Substitutions in a minibinder against Cas2

The target is the CRISPR-associated endoribonuclease Cas2 from Bacillota.

Target sequence: MSGKMKYYLVCYDIREPKRWKKCFRLMKGYGERIQYSVFQCYLSERAMAQLRWELAKILSKEDSLLIAPIYAPDQNKIIQWNMSAEWSPDRERFKTL

Starting binder: MMSDKETMKRFEQIFLGLGGNSELMKAFIKFLARGAKRESSRESKVYRAAAEKLEKLFKEEQQ

Co-folded model of the target and the binder:
Amino acid sequence: MSGKMKYYLVCYDIREPKRWKKCFRLMKGYGERIQYSVFQCYLSERAMAQLRWELAKILSKEDSLLIAPIYAPDQNKIIQWNMSAEWSPDRERFKTL
Amino acid sequence: MMSDKETMKRFEQIFLGLGGNSELMKAFIKFLARGAKRESSRESKVYRAAAEKLEKLFKEEQQ
Repeated sequence: MSGKMKYYLVCYDIREPKRWKKCFRLMKGYGERIQYSVFQCYLSERAMAQLRWELAKILSKEDSLLIAPIYAPDQNKIIQWNMSAEWSPDRERFKTL
Repeated sequence: MMSDKETMKRFEQIFLGLGGNSELMKAFIKFLARGAKRESSRESKVYRAAAEKLEKLFKEEQQ
């Protein structure tokens, strides 16, 4: 087993409609849709790594992605991929799970 | 499909599950606020309501 299963929040902000639809189809295979661009996933570390790789093939420089582990209180994890270019702090912030 | 109220509950549960990480909590709030501006009027109402509620909850956690 490559790791225990964890819950993840996955949110994306994709400007181009064709990439948006492609991401949406991908995400339906990985998790539960809460809203159009907001998913909760229950994945191993290997499955999350595969998802990140597939998202990287879809996403463009102008798109934003937020991936965060969802834990009980007292756990701290940060995941952030590209932020929108109009964000002042974090256009290329990229963090591990 | 989930109702707006159930969607709000799920967003709140996720928010609290970020483990008190202020930066992730802020990032999620900012994402919802941006969605409120970009989505259709119906969907933007859910995103707006969520951003407002979670921002209030975030401020209470800091007191």

All structures and effects on binding described here are computed predictions, not laboratory measurements.

Round 1. The M1E, N21V, Y47L variant of the binder is predicted to bind far more weakly than the starting design. Originally, binder Y47 in helix 3 rests against target Q35, while of the binder's two loop residues M1 grazes target R33 and N21 has no regular partner. The variant cannot be placed reliably on the target. Losing the aromatic ring is a plausible cause, though it is not isolated.

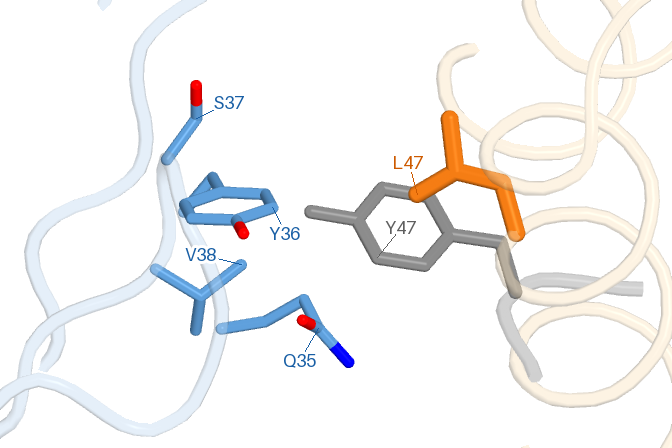
Y47L overlaid on the earlier pose, with the old side chain gray, the new one orange, and target Q35, Y36, S37 and V38 blue. In every panel, a dashed line is a polar contact in that particular model; the text goes by what most predictions agree on, which may be fewer bonds.

Round 2. Taken together, M2I, K30E and F31A appear to strongly disfavor predicted binding. Binder F31 in helix 2 sits against target C11, Y12, S37 and V38, binder M2 touches target I34, and binder K30 makes no lasting contact. No dependable complex emerges for the variant, perhaps because alanine cannot fill the space left by the ring.

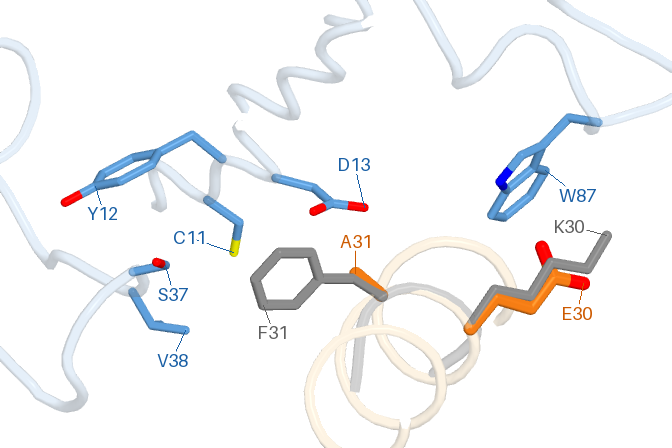
F31A and K30E overlaid on the earlier pose, near target C11, Y12, S37 and V38.

Round 3. With E43D and K53L, the modelled binder may well bind more avidly, and this becomes the working design. In helix 3, binder E43 touches target Y36, whereas the shorter D43 meets both Q35 and Y36. Binder position 53 has no consistent partner either way. The binder also shifts, its F28 gaining target L66 and its I14 losing target I34. A shorter acid may fit this site better, but the substitutions are not separated.

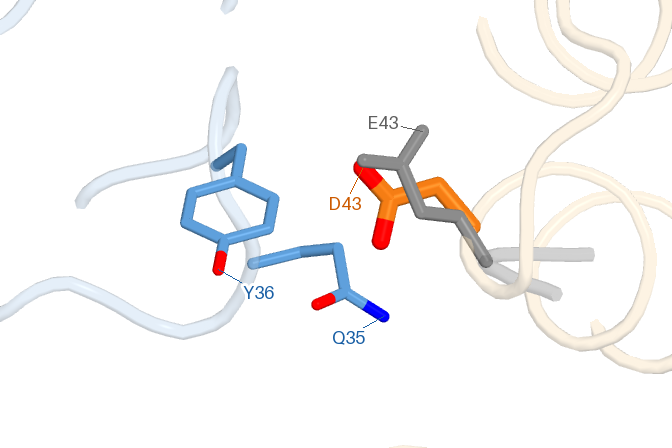
E43D beside target Q35 and Y36.

Round 4. Should G35M, Y47F and L54M be adopted, the target is expected to be held more tightly, and all three are carried forward. Binder M35 in helix 2 reaches target D13 where glycine offered no side chain. Binder F47 keeps the contacts that tyrosine by now makes with target Q35 and V38, so the hydroxyl seems dispensable. Binder position 54 stays unengaged, and binder F11 gains target Q35. The added packing may explain the gain.

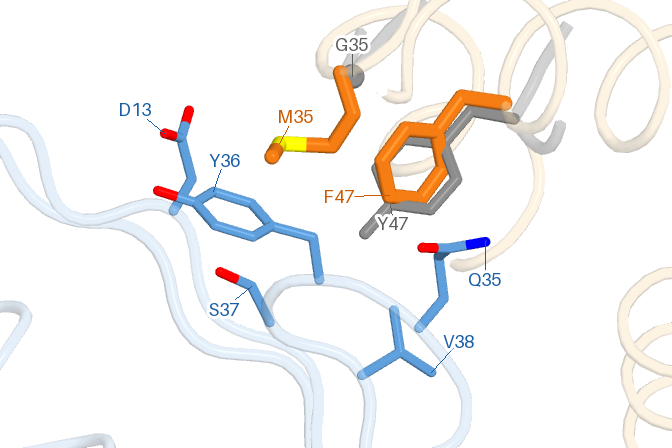
Y47F and G35M with target D13, Q35, Y36, S37 and V38.

Round 5. Logged R10E, F11M and L24F. Predicted affinity for the target: much worsened. In the working design, binder R10 in helix 1 forms a salt bridge with target E32, hydrogen-bonds to Q40 and lies along I34. Binder F11 covers target I34, Q35 and V38, and binder L24 meets target A68. The variant has no trustworthy placement. Repulsion between the new glutamate and target E32 is a likely contributor.

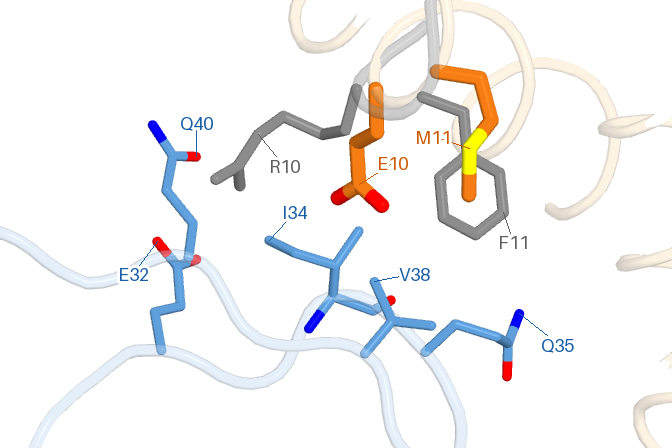
R10E and F11M overlaid on the earlier pose, with target E32, I34, Q35, V38 and Q40.

Round 6. The M2L, F11M, E61Q variant is predicted to bind about as well as the working design and is not kept. Binder M11 preserves the ring's contacts with target I34, Q35 and V38, suggesting that a flexible hydrophobic chain can serve here. Binder L2 only brushes target I34, and binder position 61 remains out of contact.

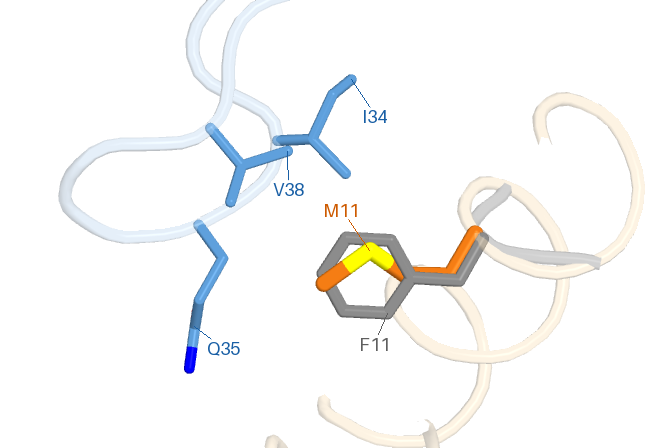
F11M against target I34, Q35 and V38.

Round 7. As a group, F11M, E39Q and E61Q appear to favor predicted binding, and they enter the working design. Binder Q39, in a loop, gains a contact with target Y36 that glutamate lacked. Binder M11 keeps only target I34, and binder Q61 still finds no partner. Comparison with round 6 points toward the neutral amide at 39, although that variant also carried M2L.

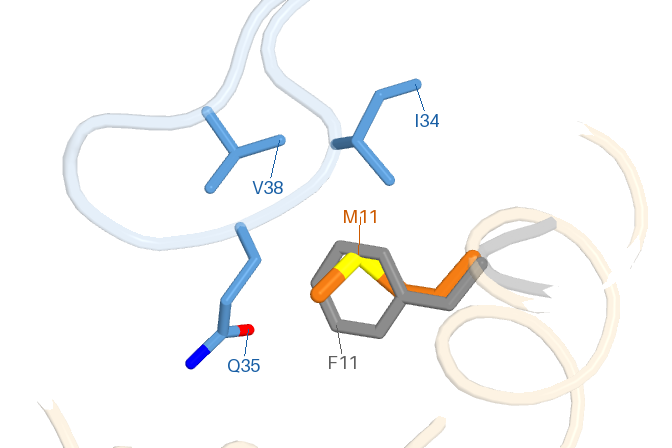
F11M near target I34, Q35 and V38, with the old binder overlaid on the new pose.

Round 8. With M11Y, M35H and R38H, the binder is predicted to bind far less avidly. Beforehand, binder M11 touches target I34, binder M35 touches target D13 and Y36, and binder R38 forms a salt bridge with target D13 while lying against the like-charged R15. The variant's position is uncertain. Histidine, shorter and mostly neutral, probably replaces that arginine poorly, and polar rings may not suit the methionine sites.

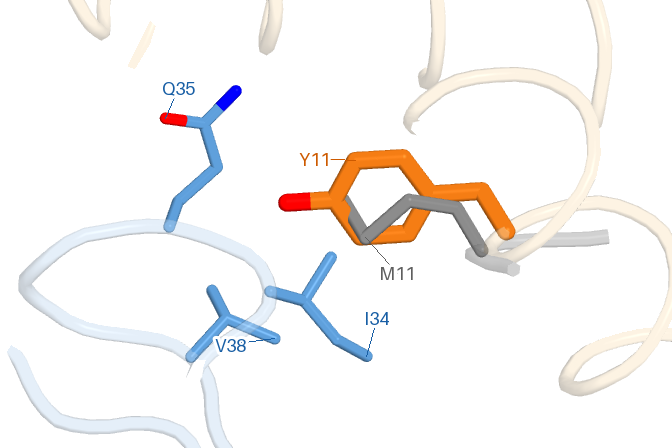
M11Y with target I34, Q35 and V38.

Round 9. Should S41G be adopted, the target is predicted to be held more tightly, so it is kept. Neither residue at this binder loop position steadily engages the target, and the only contact change is that binder T7 loses target Q35. The contacts do not explain the gain. Glycine may let the loop between helices 2 and 3 turn more easily.

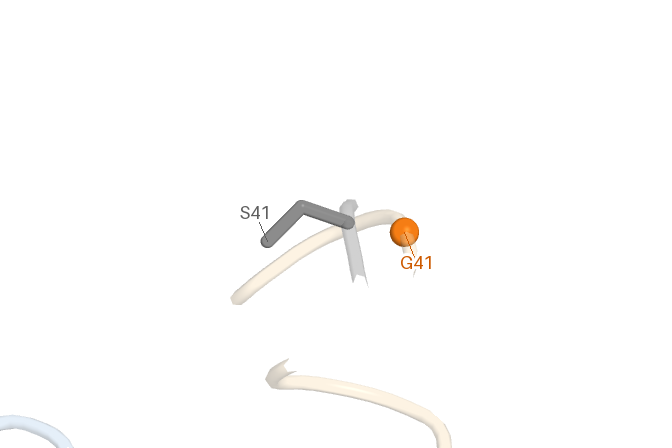
S41G, with no target residue near enough to draw.

Round 10. Logged L24D, Q39L and D43N. Computed affinity: sharply worsened. Binder D24 in helix 2 still meets target A68, but puts a charge against a nonpolar side chain, which probably carries a desolvation cost. Binder L39 retains target Y36. Binder D43 had hydrogen-bonded to target Q35 and leaned on Y36, whereas N43 only skims both. As the binder moves, its M11 loses target I34 and its R38 gains packing against target D13.

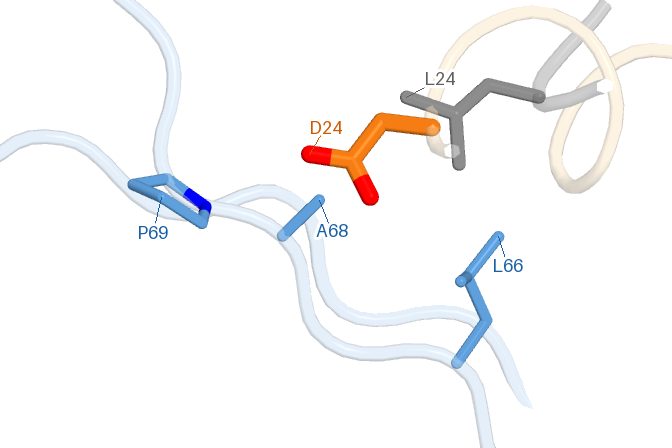
L24D beside target L66, A68 and P69.

Round 11. The K5E variant is essentially no different from the working design in predicted binding and is set aside. Neither side chain at this helix 1 position has a stable target partner, which may be why the charge reversal is tolerated.

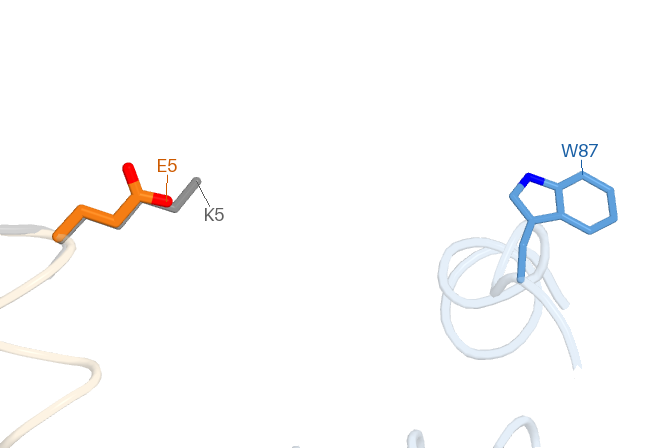
K5E with target W87.

Round 12. Taken as a pair, T7A and L24A appear binding-neutral in the prediction and are not adopted. Binder position 7 skims target I34 and Q35 either way, while binder A24 scarcely reaches target A68. The binder shifts, its I14 gaining target Q40, its M11 losing target I34 and its D43 losing the hydrogen bond to target Q35. Leucine's bulk at 24 seems not to be essential.

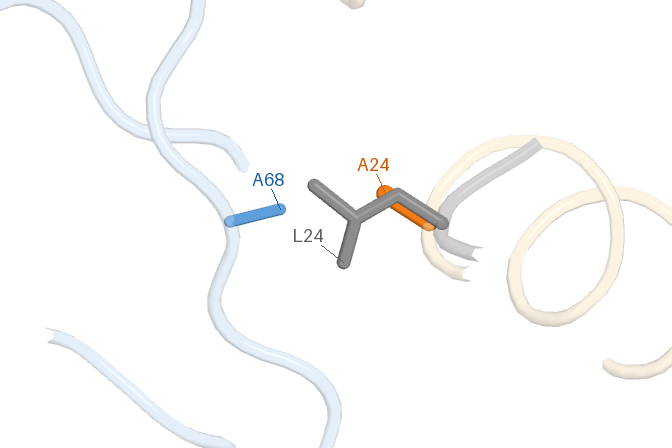
L24A opposite target A68.

Round 13. With M35L and V46Y, the modelled binder may well bind much less avidly. Binder L35 keeps target D13 but loses Y36, and binder Y46 in helix 3 touches target Q35 as valine did. In the shifted complex, binder M2, A27 and F31 lose target I34, L66 and V38 respectively. Binder T7 gains target I34 and a hydrogen bond to Q35, and binder M11 gains target V38. Either the branched leucine or the bulky tyrosine could be unseating helix 2.

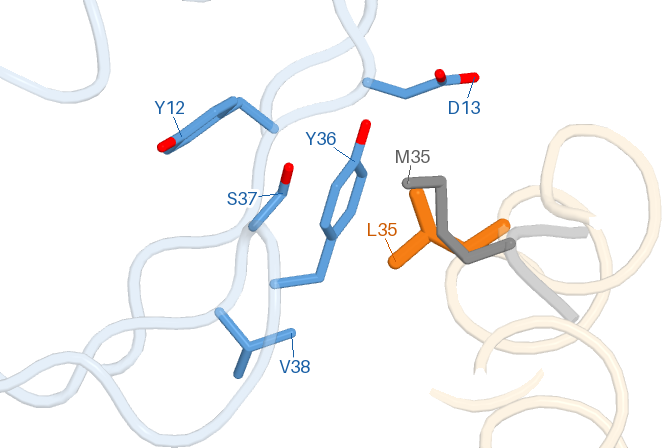
M35L among target Y12, D13, Y36, S37 and V38.

Round 14. Should R10T, F28Y and K56N be adopted, the target is expected to be held far more weakly. Binder T10 retains target I34 but loses the salt bridge to E32 and the hydrogen bond to Q40. Binder Y28 in helix 2 keeps target L9, C11 and L66, bringing a hydroxyl to a nonpolar patch. Either change could be costly. Binder position 56 stays unengaged, and a shift takes binder M2 and M11 off target I34.

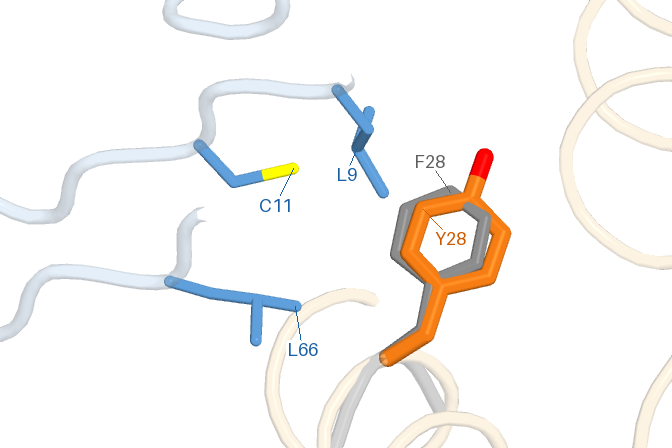
F28Y against target L9, C11 and L66.

Round 15. Logged M2L, T7A and M11L. Predicted affinity: maintained, and the working design stands. Despite a shift, binder L2 and L11 both hold target I34, though the latter gives up target Q35. Binder position 7 remains marginal. Leucine seems an adequate hydrophobic replacement for both methionines.

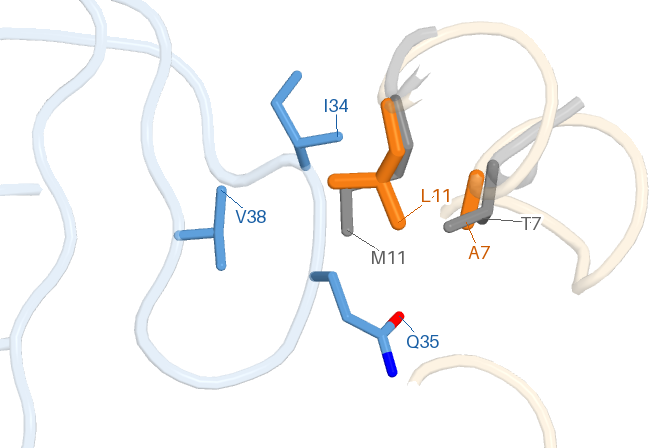
M11L and T7A with target I34, Q35 and V38.

Round 16. The K9E variant is computed to bind much like the working design and is not retained. The binder shifts, but this helix 1 position forms no persistent target contact with either charge.

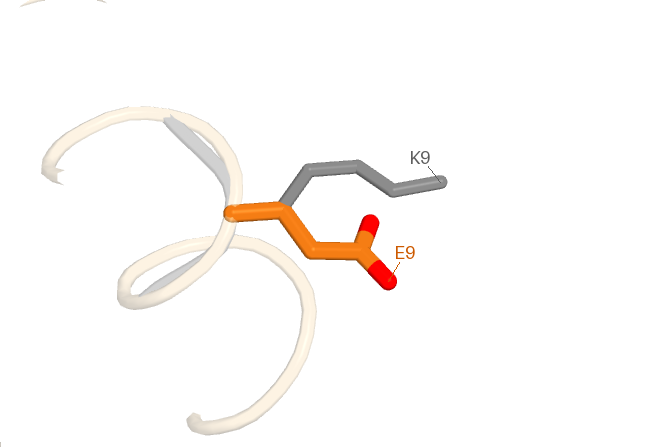
K9E, with no target residue within drawing range.

Round 17. Together, M8I and K9E appear neutral for predicted binding, leaving the working design unchanged. Neither helix 1 position engages the target before or after. A shift separates binder M11 from target I34 without evident cost.

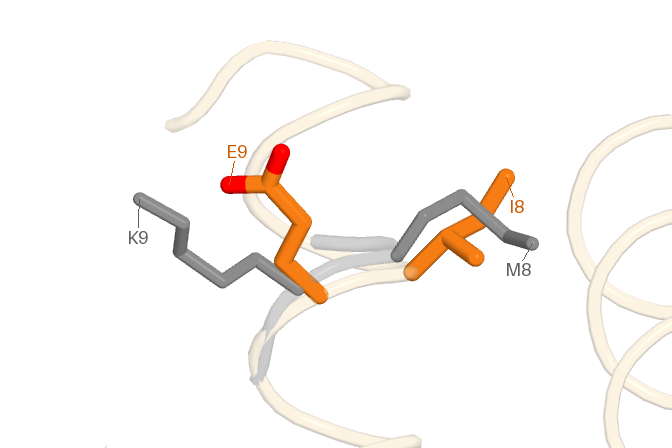
K9E and M8I, with no target residue close enough to show.

Round 18. With M2L, the binder is predicted to bind about as before, and methionine stays. The binder shifts and its L2 only grazes target I34, suggesting that close packing from this loop position matters little.

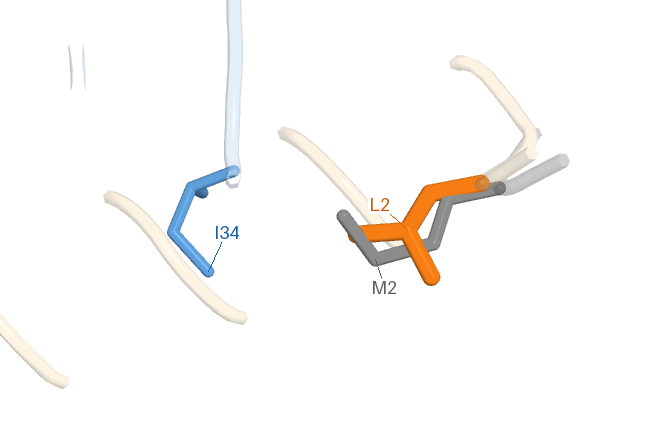
M2L beside target I34.

The best design overall is the working design from round 9, which carries F11M, G35M, E39Q, S41G, E43D, Y47F, K53L, L54M and E61Q. It is predicted to bind far better than the start, with a confidently modelled interface.

Final binder: MMSDKETMKRMEQIFLGLGGNSELMKAFIKFLARMAKRQSGRDSKVFRAAAELMEKLFKEQQQ

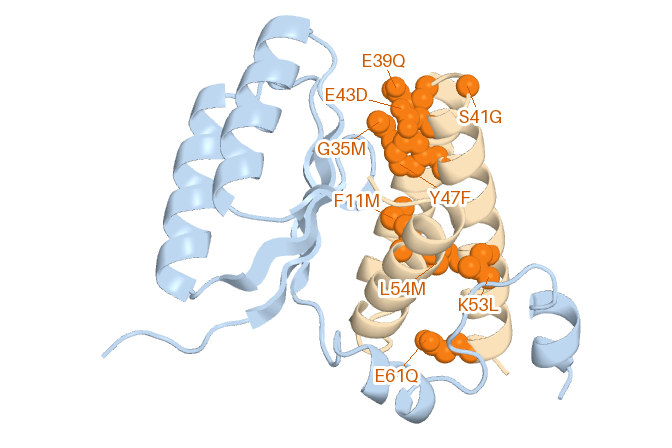
The final complex, with the target pale blue, the binder pale orange and side chains that differ from the start as orange spheres.

The predictions favor a binder that covers the target's strands with nonpolar side chains. Binder F28 lies on target L9, C11 and L66, binder F31 on target C11, Y12 and V38, and binder I14 on target L9, I34 and I70. Binder position 11 accepts phenylalanine, methionine or leucine beside target I34, and binder position 24 accepts leucine or alanine near target A68.

Around this core, the favored design pairs binder R10 with target E32 and Q40, and binder R34 and R38 with target D13. Binder G17 makes a backbone hydrogen bond with target Y71, although, like binder I14 and R34, it is never varied. Target Q35 and Y36 are enclosed by binder M35, Q39, D43, V46 and F47, and glycine is favored over serine at binder loop position 41.

The predictions disfavor binder variants that remove R10 or R38, lose the rings at 31 or 47, put a charge at 24, replace M35 with leucine or histidine, or introduce tyrosine at 11, 28 or 46. Each of these comes with other substitutions, so its individual cost is inferred. Charge reversals at binder positions 5 and 9, which lack target partners, make little predicted difference.